Client: The target is the DUF6795 domain-containing protein from Thalassolituus: MFGFGNKSEERHVTSSPIEGRIFENGIPVSNARIVRKVRSNINQDWVLEEFKTDDNGYFNLPIKEEVYSLGLTQFVSATQIDIEINGQLVNFWYSNNSRGHLYSEFGGAALENLICELTNEEIIINGDGYGILTKCLWSNMPKTSDTTDN

The starting nanobody, numbered sequentially, is: QVQLQESGGGLVQAGGSLRLSCAASGRTVSRLSIGWFRQAPGKEREFVATVSWRSGSTVYADFVKGRFTLSRDNAKNMVYLQMNSLKPEDTAVYYCGADVLSDGSNNEVAYHYWGQGTQVTVSS

A model of the two together, with the target as the first chain:
């Protein structure tokens, strides 16, 4: 049947751009290897990319996108970001994205003033179509996050 | 860190029952949903059931609905999978996973933490 089953391929954001600074006990983690792993329910093999922090602990990870047909599958992707400390990878960010739009795994907006501290306890922030497990804080964090005390 | 440990697997005759347990430990576990998946030899891992820690809502795969019951004990950070009327096709390694989405997911990609698995073998 023409047209009905002919869906165009669409671009989906599997990992939105993320930049910030990362510290260990208040000291910038300088010139350290960062590993971003991304997969989706369409491409379930982890794709690894390496980055480095600068002298001030600054990192900048670019957008990652995947092209596929939306027809019969519901999108979900997972991003894990680790930093190498003394030869060992330490996770500081994990997020899910079920919408596939730019910044949807962050609740709709770019992360502003992102500061990650490796000695922090992990927190969970989740909302409609996304979930984050992180050692980071940012100035425009969603106010409805699941960070309630008790 | 979150750690998950499954237990309760074993050998059972068709028509029998088993209760699997998933013990969760670590900080944040009360903010995570727990799901059960299984993997038979030569097959891909497949969704069995999930429960939301926030709402308590449960979702079951169609092939196990009516035979399996998922329950949780928040005080002990335990999730239980009661499996009744077992069939040989239920033979698999059963895994529990923890999911950052508050209502859980039927897709394994959403699960960040995983246990080591427990073997269930159903003989005819």
């Amino acid at each position: 049947m023409f047209g009905f089953g002919n869906k165009s391929e669409e671009r989906h954001v599997t990992s939105s751009p993320i930049e910030g600074r990362i510290f260990e006990n208040g000291i910038p983690v300088s010139n350290a290897r960062i590993v971003r792993k991304v997969r989706s329910n369409i491409n379930q093999d982890w794709v690894l990319e390496e980055f480095k922090t600068d002298d001030n602990g600054y990192f900048n990870l670019p957008i990652k996108e995947e092209v596929y047909s939306l027809g019969l599958t519901q999108f979900v992707s997972a991003t894990q970001i680790d930093i190498e400390i003394n030869g060992q990878l330490v996770n500081f960010w994990y997020s899910n994205n079920s919408r596939g739009h730019l910044y949807s795994e962050f609740g709709g907006a770019a992360l502003e003033n992102l500061i990650c501290e490796l000695t922090n306890e992990e927190i969970i922030i989740n909302g409609d179509g996304y979930g984050i497990l992180t050692k980071c804080l940012w100035s425009n964090m969603p106010k409805t996050s699941d960070t309630t005390d008790n | 860190q979150v750690q998950l440990q499954e237990s309760g697997g074993g050998l059972v005759q068709a028509g029998g029952s088993l209760r699997l347990s998933c013990a969760a430990s670590g900080r944040t576990v009360s903010r995570l949903s727990i799901g059960w998946f299984r993997q038979a030899p030569g097959k891909e891992r497949e969704f069995v059931a999930t429960v939301s820690w926030r709402s308590g809502s449960t979702v079951y795969a169609d092939f196990v609905k009516g035979r399996f019951t998922l329950s949780r004990d928040n005080a002990k950070n335990m999730v239980y999978l009661q499996m009744n009327s077992l069939k040989p096709e239920d033979t698999a390694v059963y895994y529990c996973g923890a999911d950052v989405l508050s209502d859980g997911s039927n897709n394994e990609v959403a699960y960040h933490y995983w246990g080591q698995g427990t073997q269930v073998t159903v003989s005819s």

Consultant: All structures and outcomes here are a model's predictions, plausible but unconfirmed by measurement.

Client: In the first trial, do R27F, R54E and L101R sacrifice predicted binding strength?

Consultant: No, predicted strength improves, so this becomes the template. In CDR1, Phe27 packs on the target's Ile124 and Leu133, where arginine had no steady contact. In CDR3, Arg101 keeps leucine's packing on target Asn96, Gly129 and Tyr130 and adds a hydrogen bond to Ser98. CDR2's Glu54 makes no steady contact, and binder Arg31 loses its salt bridge to target Asp146. The new hydrophobic packing and hydrogen bond may both help.

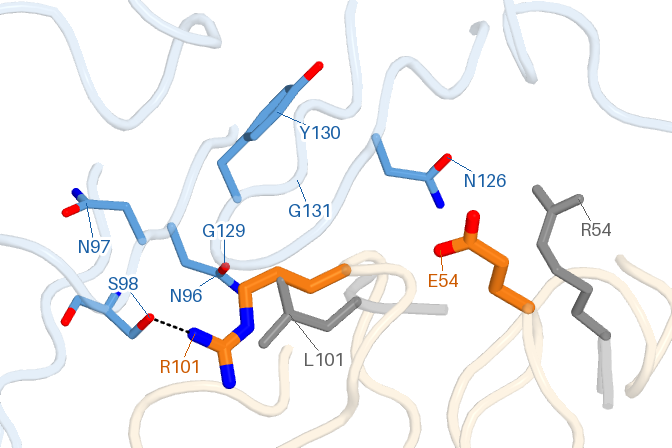
L101R and R54E near target Asn96, Ser98 and Asn126, with old side chains gray, new ones orange and target residues blue. In every panel, a dashed line is a polar contact in that particular model; the text counts only contacts that most of the models share.

Client: Do R101Y, S102Y and N107Q, all in CDR3, undermine what the template does well?

Consultant: Yes, predicted binding falls sharply. Tyr101 keeps its packing but loses the bond to target Ser98, while Gln107 retains asparagine's contacts. Ser102 hydrogen-bonded to the backbone of target Gly127 and Asp128, and tyrosine gives that up. This loop may need a small polar partner, though the changes aren't separated.

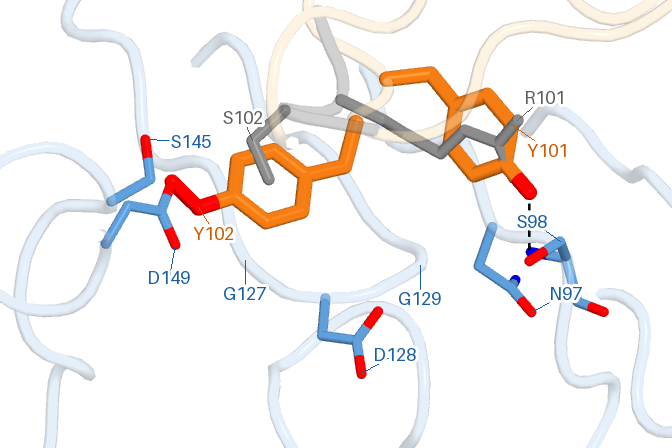
R101Y and S102Y beside target Ser98, Gly127 and Asp128.

Client: How's binding affected by R31N, in CDR1?

Consultant: It isn't, really, in the prediction, so the template stays. Arg31 only grazed the target here. Asn31 packs on target Thr147 and makes a backbone hydrogen bond to Asn126, but binder Phe27 loses target Ile124, perhaps offsetting the gain.

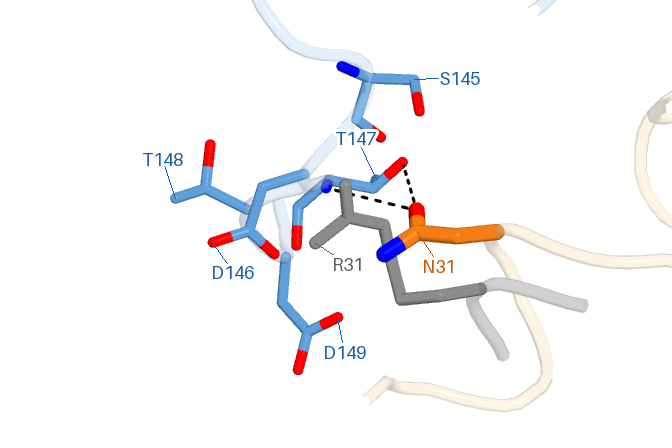
R31N near target Asp146 and Thr147.

Client: Is N107G tolerated without loss of predicted affinity?

Consultant: No, predicted affinity drops. Asn107 rested against the target's Asn41 and Val76. Glycine has no side chain to supply that packing and may also loosen CDR3.

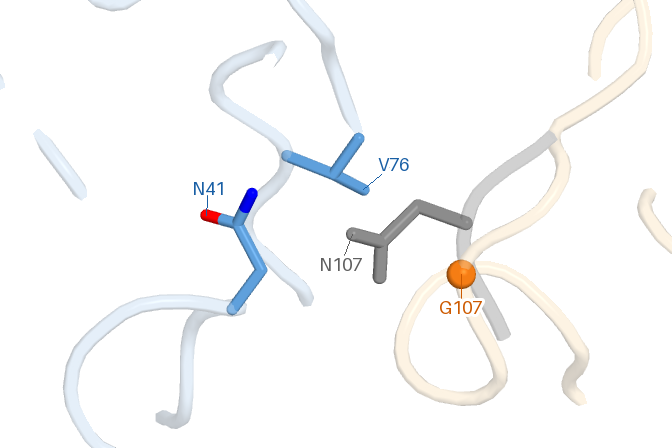
N107G beside target Asn41 and Val76.

Client: Compare the R101W, D103N and N106T variant with the template: which is expected to bind more tightly?

Consultant: The template, by the prediction. Trp101 packs on target Ser98 instead of hydrogen-bonding to it. Asn103 removes a like-charge pairing with target Asp128, but also loses aspartate's packing there and its bond to the Gly129 backbone, which may matter more. Position 106 hardly engages either way.

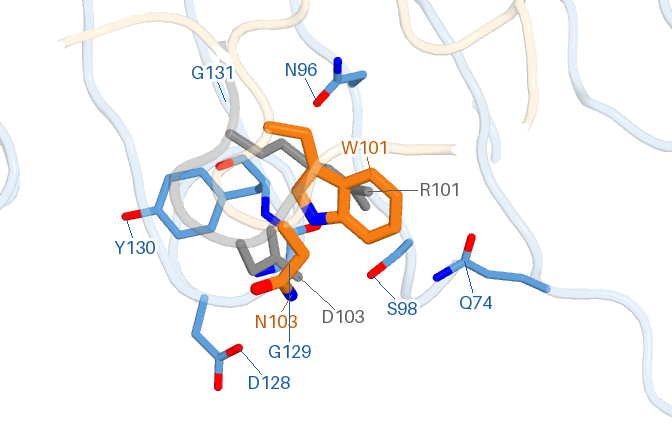
R101W and D103N near target Ser98, Asp128 and Gly129.

Client: Do R101K, S105L and H112F sacrifice predicted strength?

Consultant: Yes, the modelled binding weakens. Lys101 hydrogen-bonds to target Asn96 instead of Ser98. Leu105 packs on target Gln74 and Val76, where serine had only a glancing contact. Phe112 extends histidine's packing on target Tyr94 to Ser95, Asn96, Gly131 and Leu133. Binder Val100 loses target Tyr94 but gains other partners, so the contacts don't readily explain the decline.

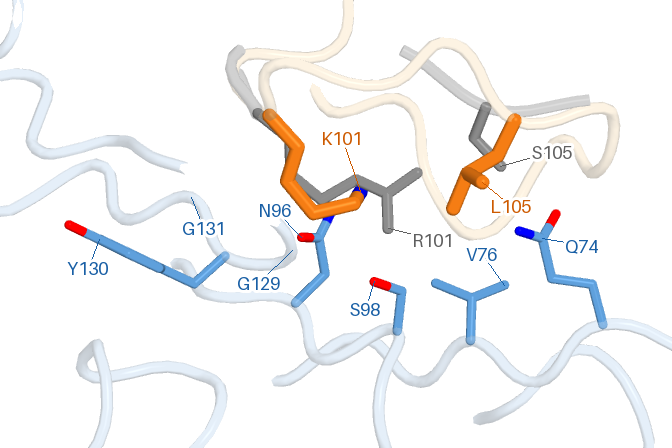
R101K and S105L near target Gln74, Val76, Asn96 and Ser98.

Client: Do D99E and Y113V, near either end of CDR3, undermine the template?

Consultant: Yes, predicted binding suffers. Asp99 hydrogen-bonded to target Asn96, which the longer glutamate merely brushes. Tyr113 packed on target Leu133, and valine seems too short to reach it. Either loss could be responsible.

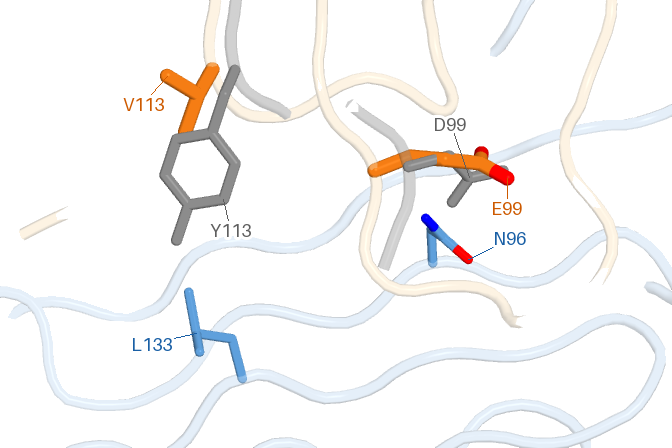
D99E and Y113V with target Asn96 and Leu133.

Client: How's binding affected by D103N, E108N and H112I?

Consultant: Negatively, in the model. Asn103 hydrogen-bonds to target Asp128 but again gives up the bond to Gly129. Position 108 still skims target Gln44, and Ile112 packs on target Tyr94 as histidine did. Relieving the charge repulsion doesn't ensure a gain, though the cause of the loss is unresolved.

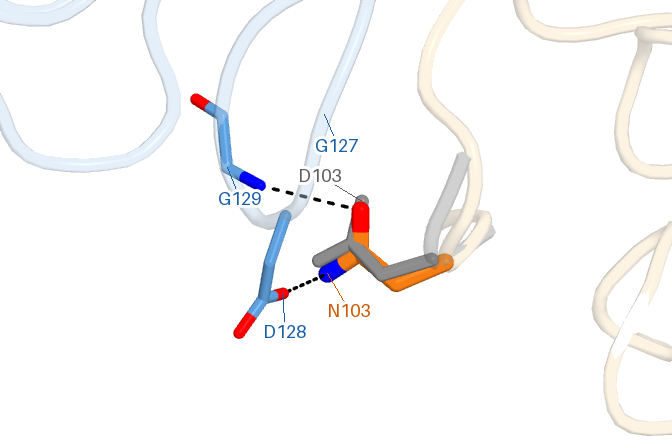
D103N beside target Asp128 and Gly129.

Client: Is V100F tolerated without loss of predicted affinity?

Consultant: No, the predicted loss is large. Val100, in CDR3, packed on the target's Tyr94 and Gly131. Phenylalanine keeps the backbone hydrogen bond to target Asn126 but lies against Ile124 and Leu133 instead. The ring is probably too bulky for valine's place.

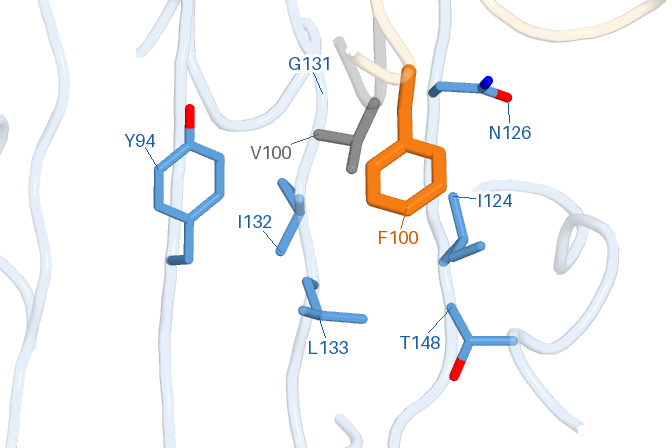
V100F among target Tyr94, Ile124, Gly131 and Leu133.

Client: Which is expected to bind more tightly, the V109G variant or the template?

Consultant: The template, by a wide predicted margin. Val109, also in CDR3, nestles among target Arg39, Ser40, Asn41, Gln44, Val76 and Ser77. With glycine, the model cannot place the nanobody reliably, suggesting that this side chain is an anchor.

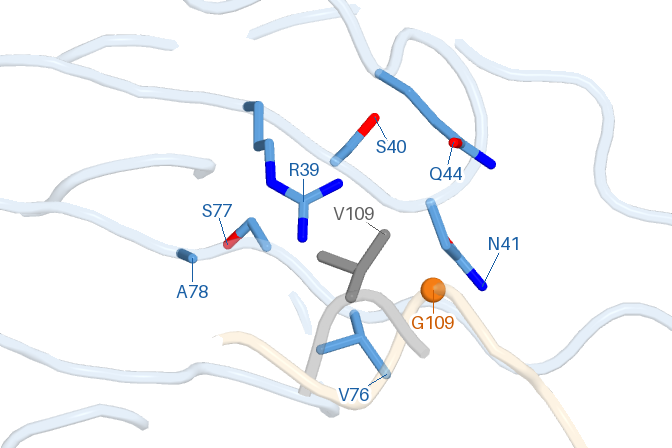
V109G amid target Arg39, Ser40, Asn41, Val76 and Ser77.

Client: Does H112L sacrifice predicted strength?

Consultant: No, predicted strength rises, and this becomes the template. Leucine packs on target Tyr94 just as histidine did. It may fit against the ring better, but the contacts don't reveal why it helps.

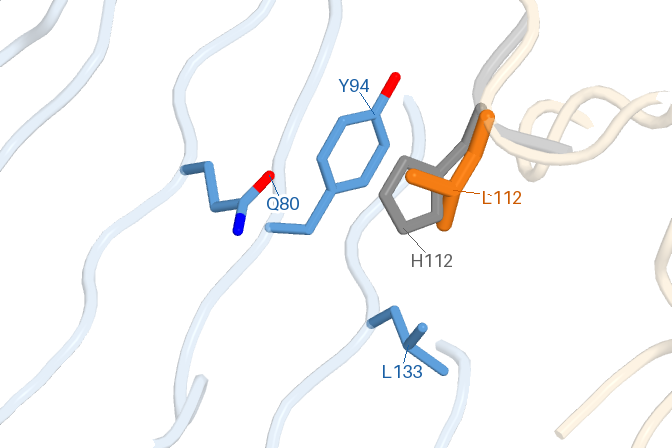
H112L beside target Tyr94 and Leu133.

Client: Do R101M and L112R undermine that template?

Consultant: No, they build on it in the prediction, and both carry forward. Met101 keeps arginine's packing and also lies against target Ser98. Arg112 retains target Tyr94 and adds packing on Leu133, a hydrogen bond to Asn91 and a salt bridge with Glu122. Arginine plausibly suits this spot because its hydrocarbon stem can pack while its charged tip reaches polar partners. Binder Val100 also gains packing, while Asp99 loses its bond to target Asn96. Neither change earns the credit alone.

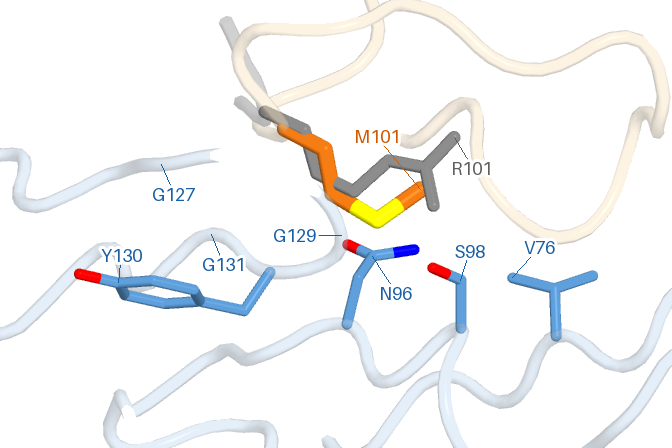
R101M near target Asn96, Ser98, Gly129 and Tyr130.

Client: How's binding affected by M101Y?

Consultant: Very negatively, according to the prediction. Tyrosine keeps methionine's partners and even hydrogen-bonds to the backbone of target Asn97 and Ser98. However, binder Val100 loses target Tyr94 and Asn96, and binder Arg31 loses a backbone bond to target Asn126. The rigid ring may gain its bonds by displacing its neighbours.

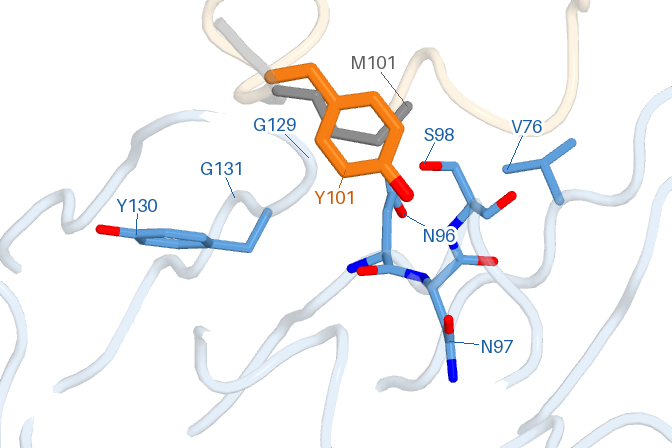
M101Y near target Asn96, Asn97, Ser98 and Tyr130.

Client: Is V109I tolerated without loss of predicted affinity?

Consultant: Yes, predicted affinity is about unchanged, and the template keeps valine. Isoleucine occupies the same site, trading target Ser77 for Arg39. One extra carbon apparently fits but adds little.

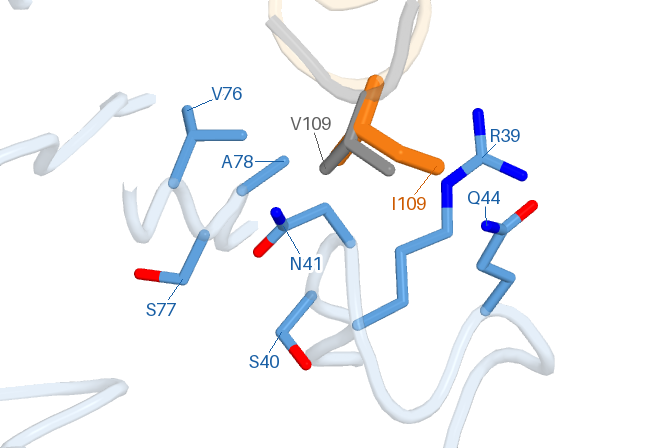
V109I among target Arg39, Ser40, Val76 and Ser77.

Client: Compare the M101W, D103T and V109G variant with the template: which is expected to bind more tightly?

Consultant: The template is predicted to be far tighter. The variant has no dependable modelled position, so its contacts can't be read. V109G did the same by itself earlier and could be sufficient here.

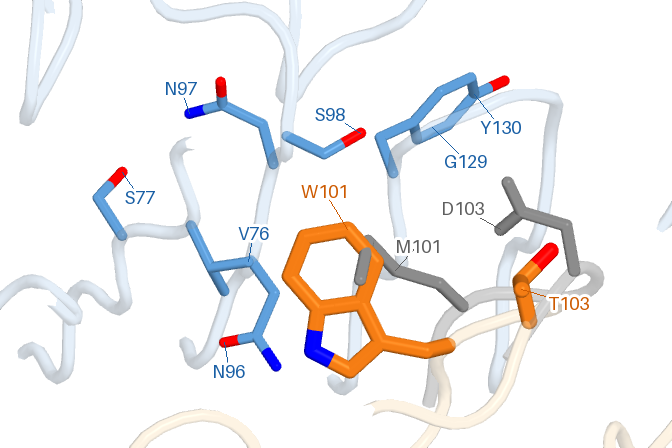
M101W and D103T near target Asn96, Ser98 and Gly129.

Client: Which design is best overall?

Consultant: The one carrying R27F, R54E, L101M and H112R relative to the start. It has a confidently modelled interface and far better predicted binding than the starting nanobody. Its sequence is: QVQLQESGGGLVQAGGSLRLSCAASGFTVSRLSIGWFRQAPGKEREFVATVSWESGSTVYADFVKGRFTLSRDNAKNMVYLQMNSLKPEDTAVYYCGADVMSDGSNNEVAYRYWGQGTQVTVSS

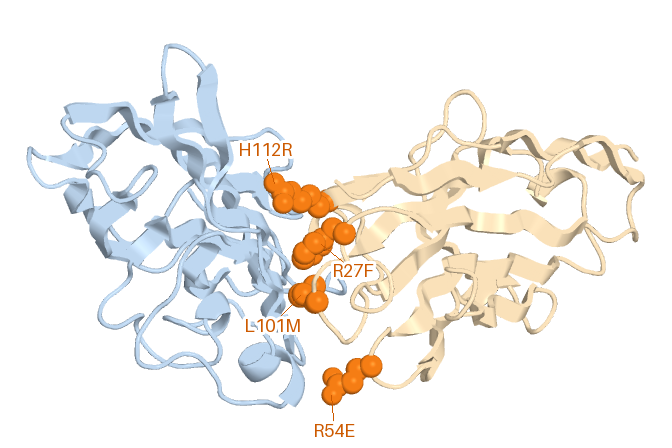
The final complex, with the target pale blue, the binder pale orange and side chains that differ from the start as orange spheres.

Client: What does this target want from a binder?

Consultant: The predictions favor an interface carried mainly by CDR3. They favor compact hydrophobic anchors: valine at binder position 100, against target Tyr94 and Gly131, and valine or isoleucine at 109, by target Ser40 and Val76. Binder Asn107 supplies useful packing nearby.

With less certainty, since these changed in groups, they favor flexible methionine at 101, Ser102 and Asp103 bonding to the target's Gly127–Gly129 backbone, and arginine at 112 reaching target Glu122. Binder Phe27 and Tyr113 add aromatic packing.

They disfavor phenylalanine at 100, tyrosine and possibly tryptophan at 101, glycine at 107 or 109, and new contacts that come at the anchors' expense.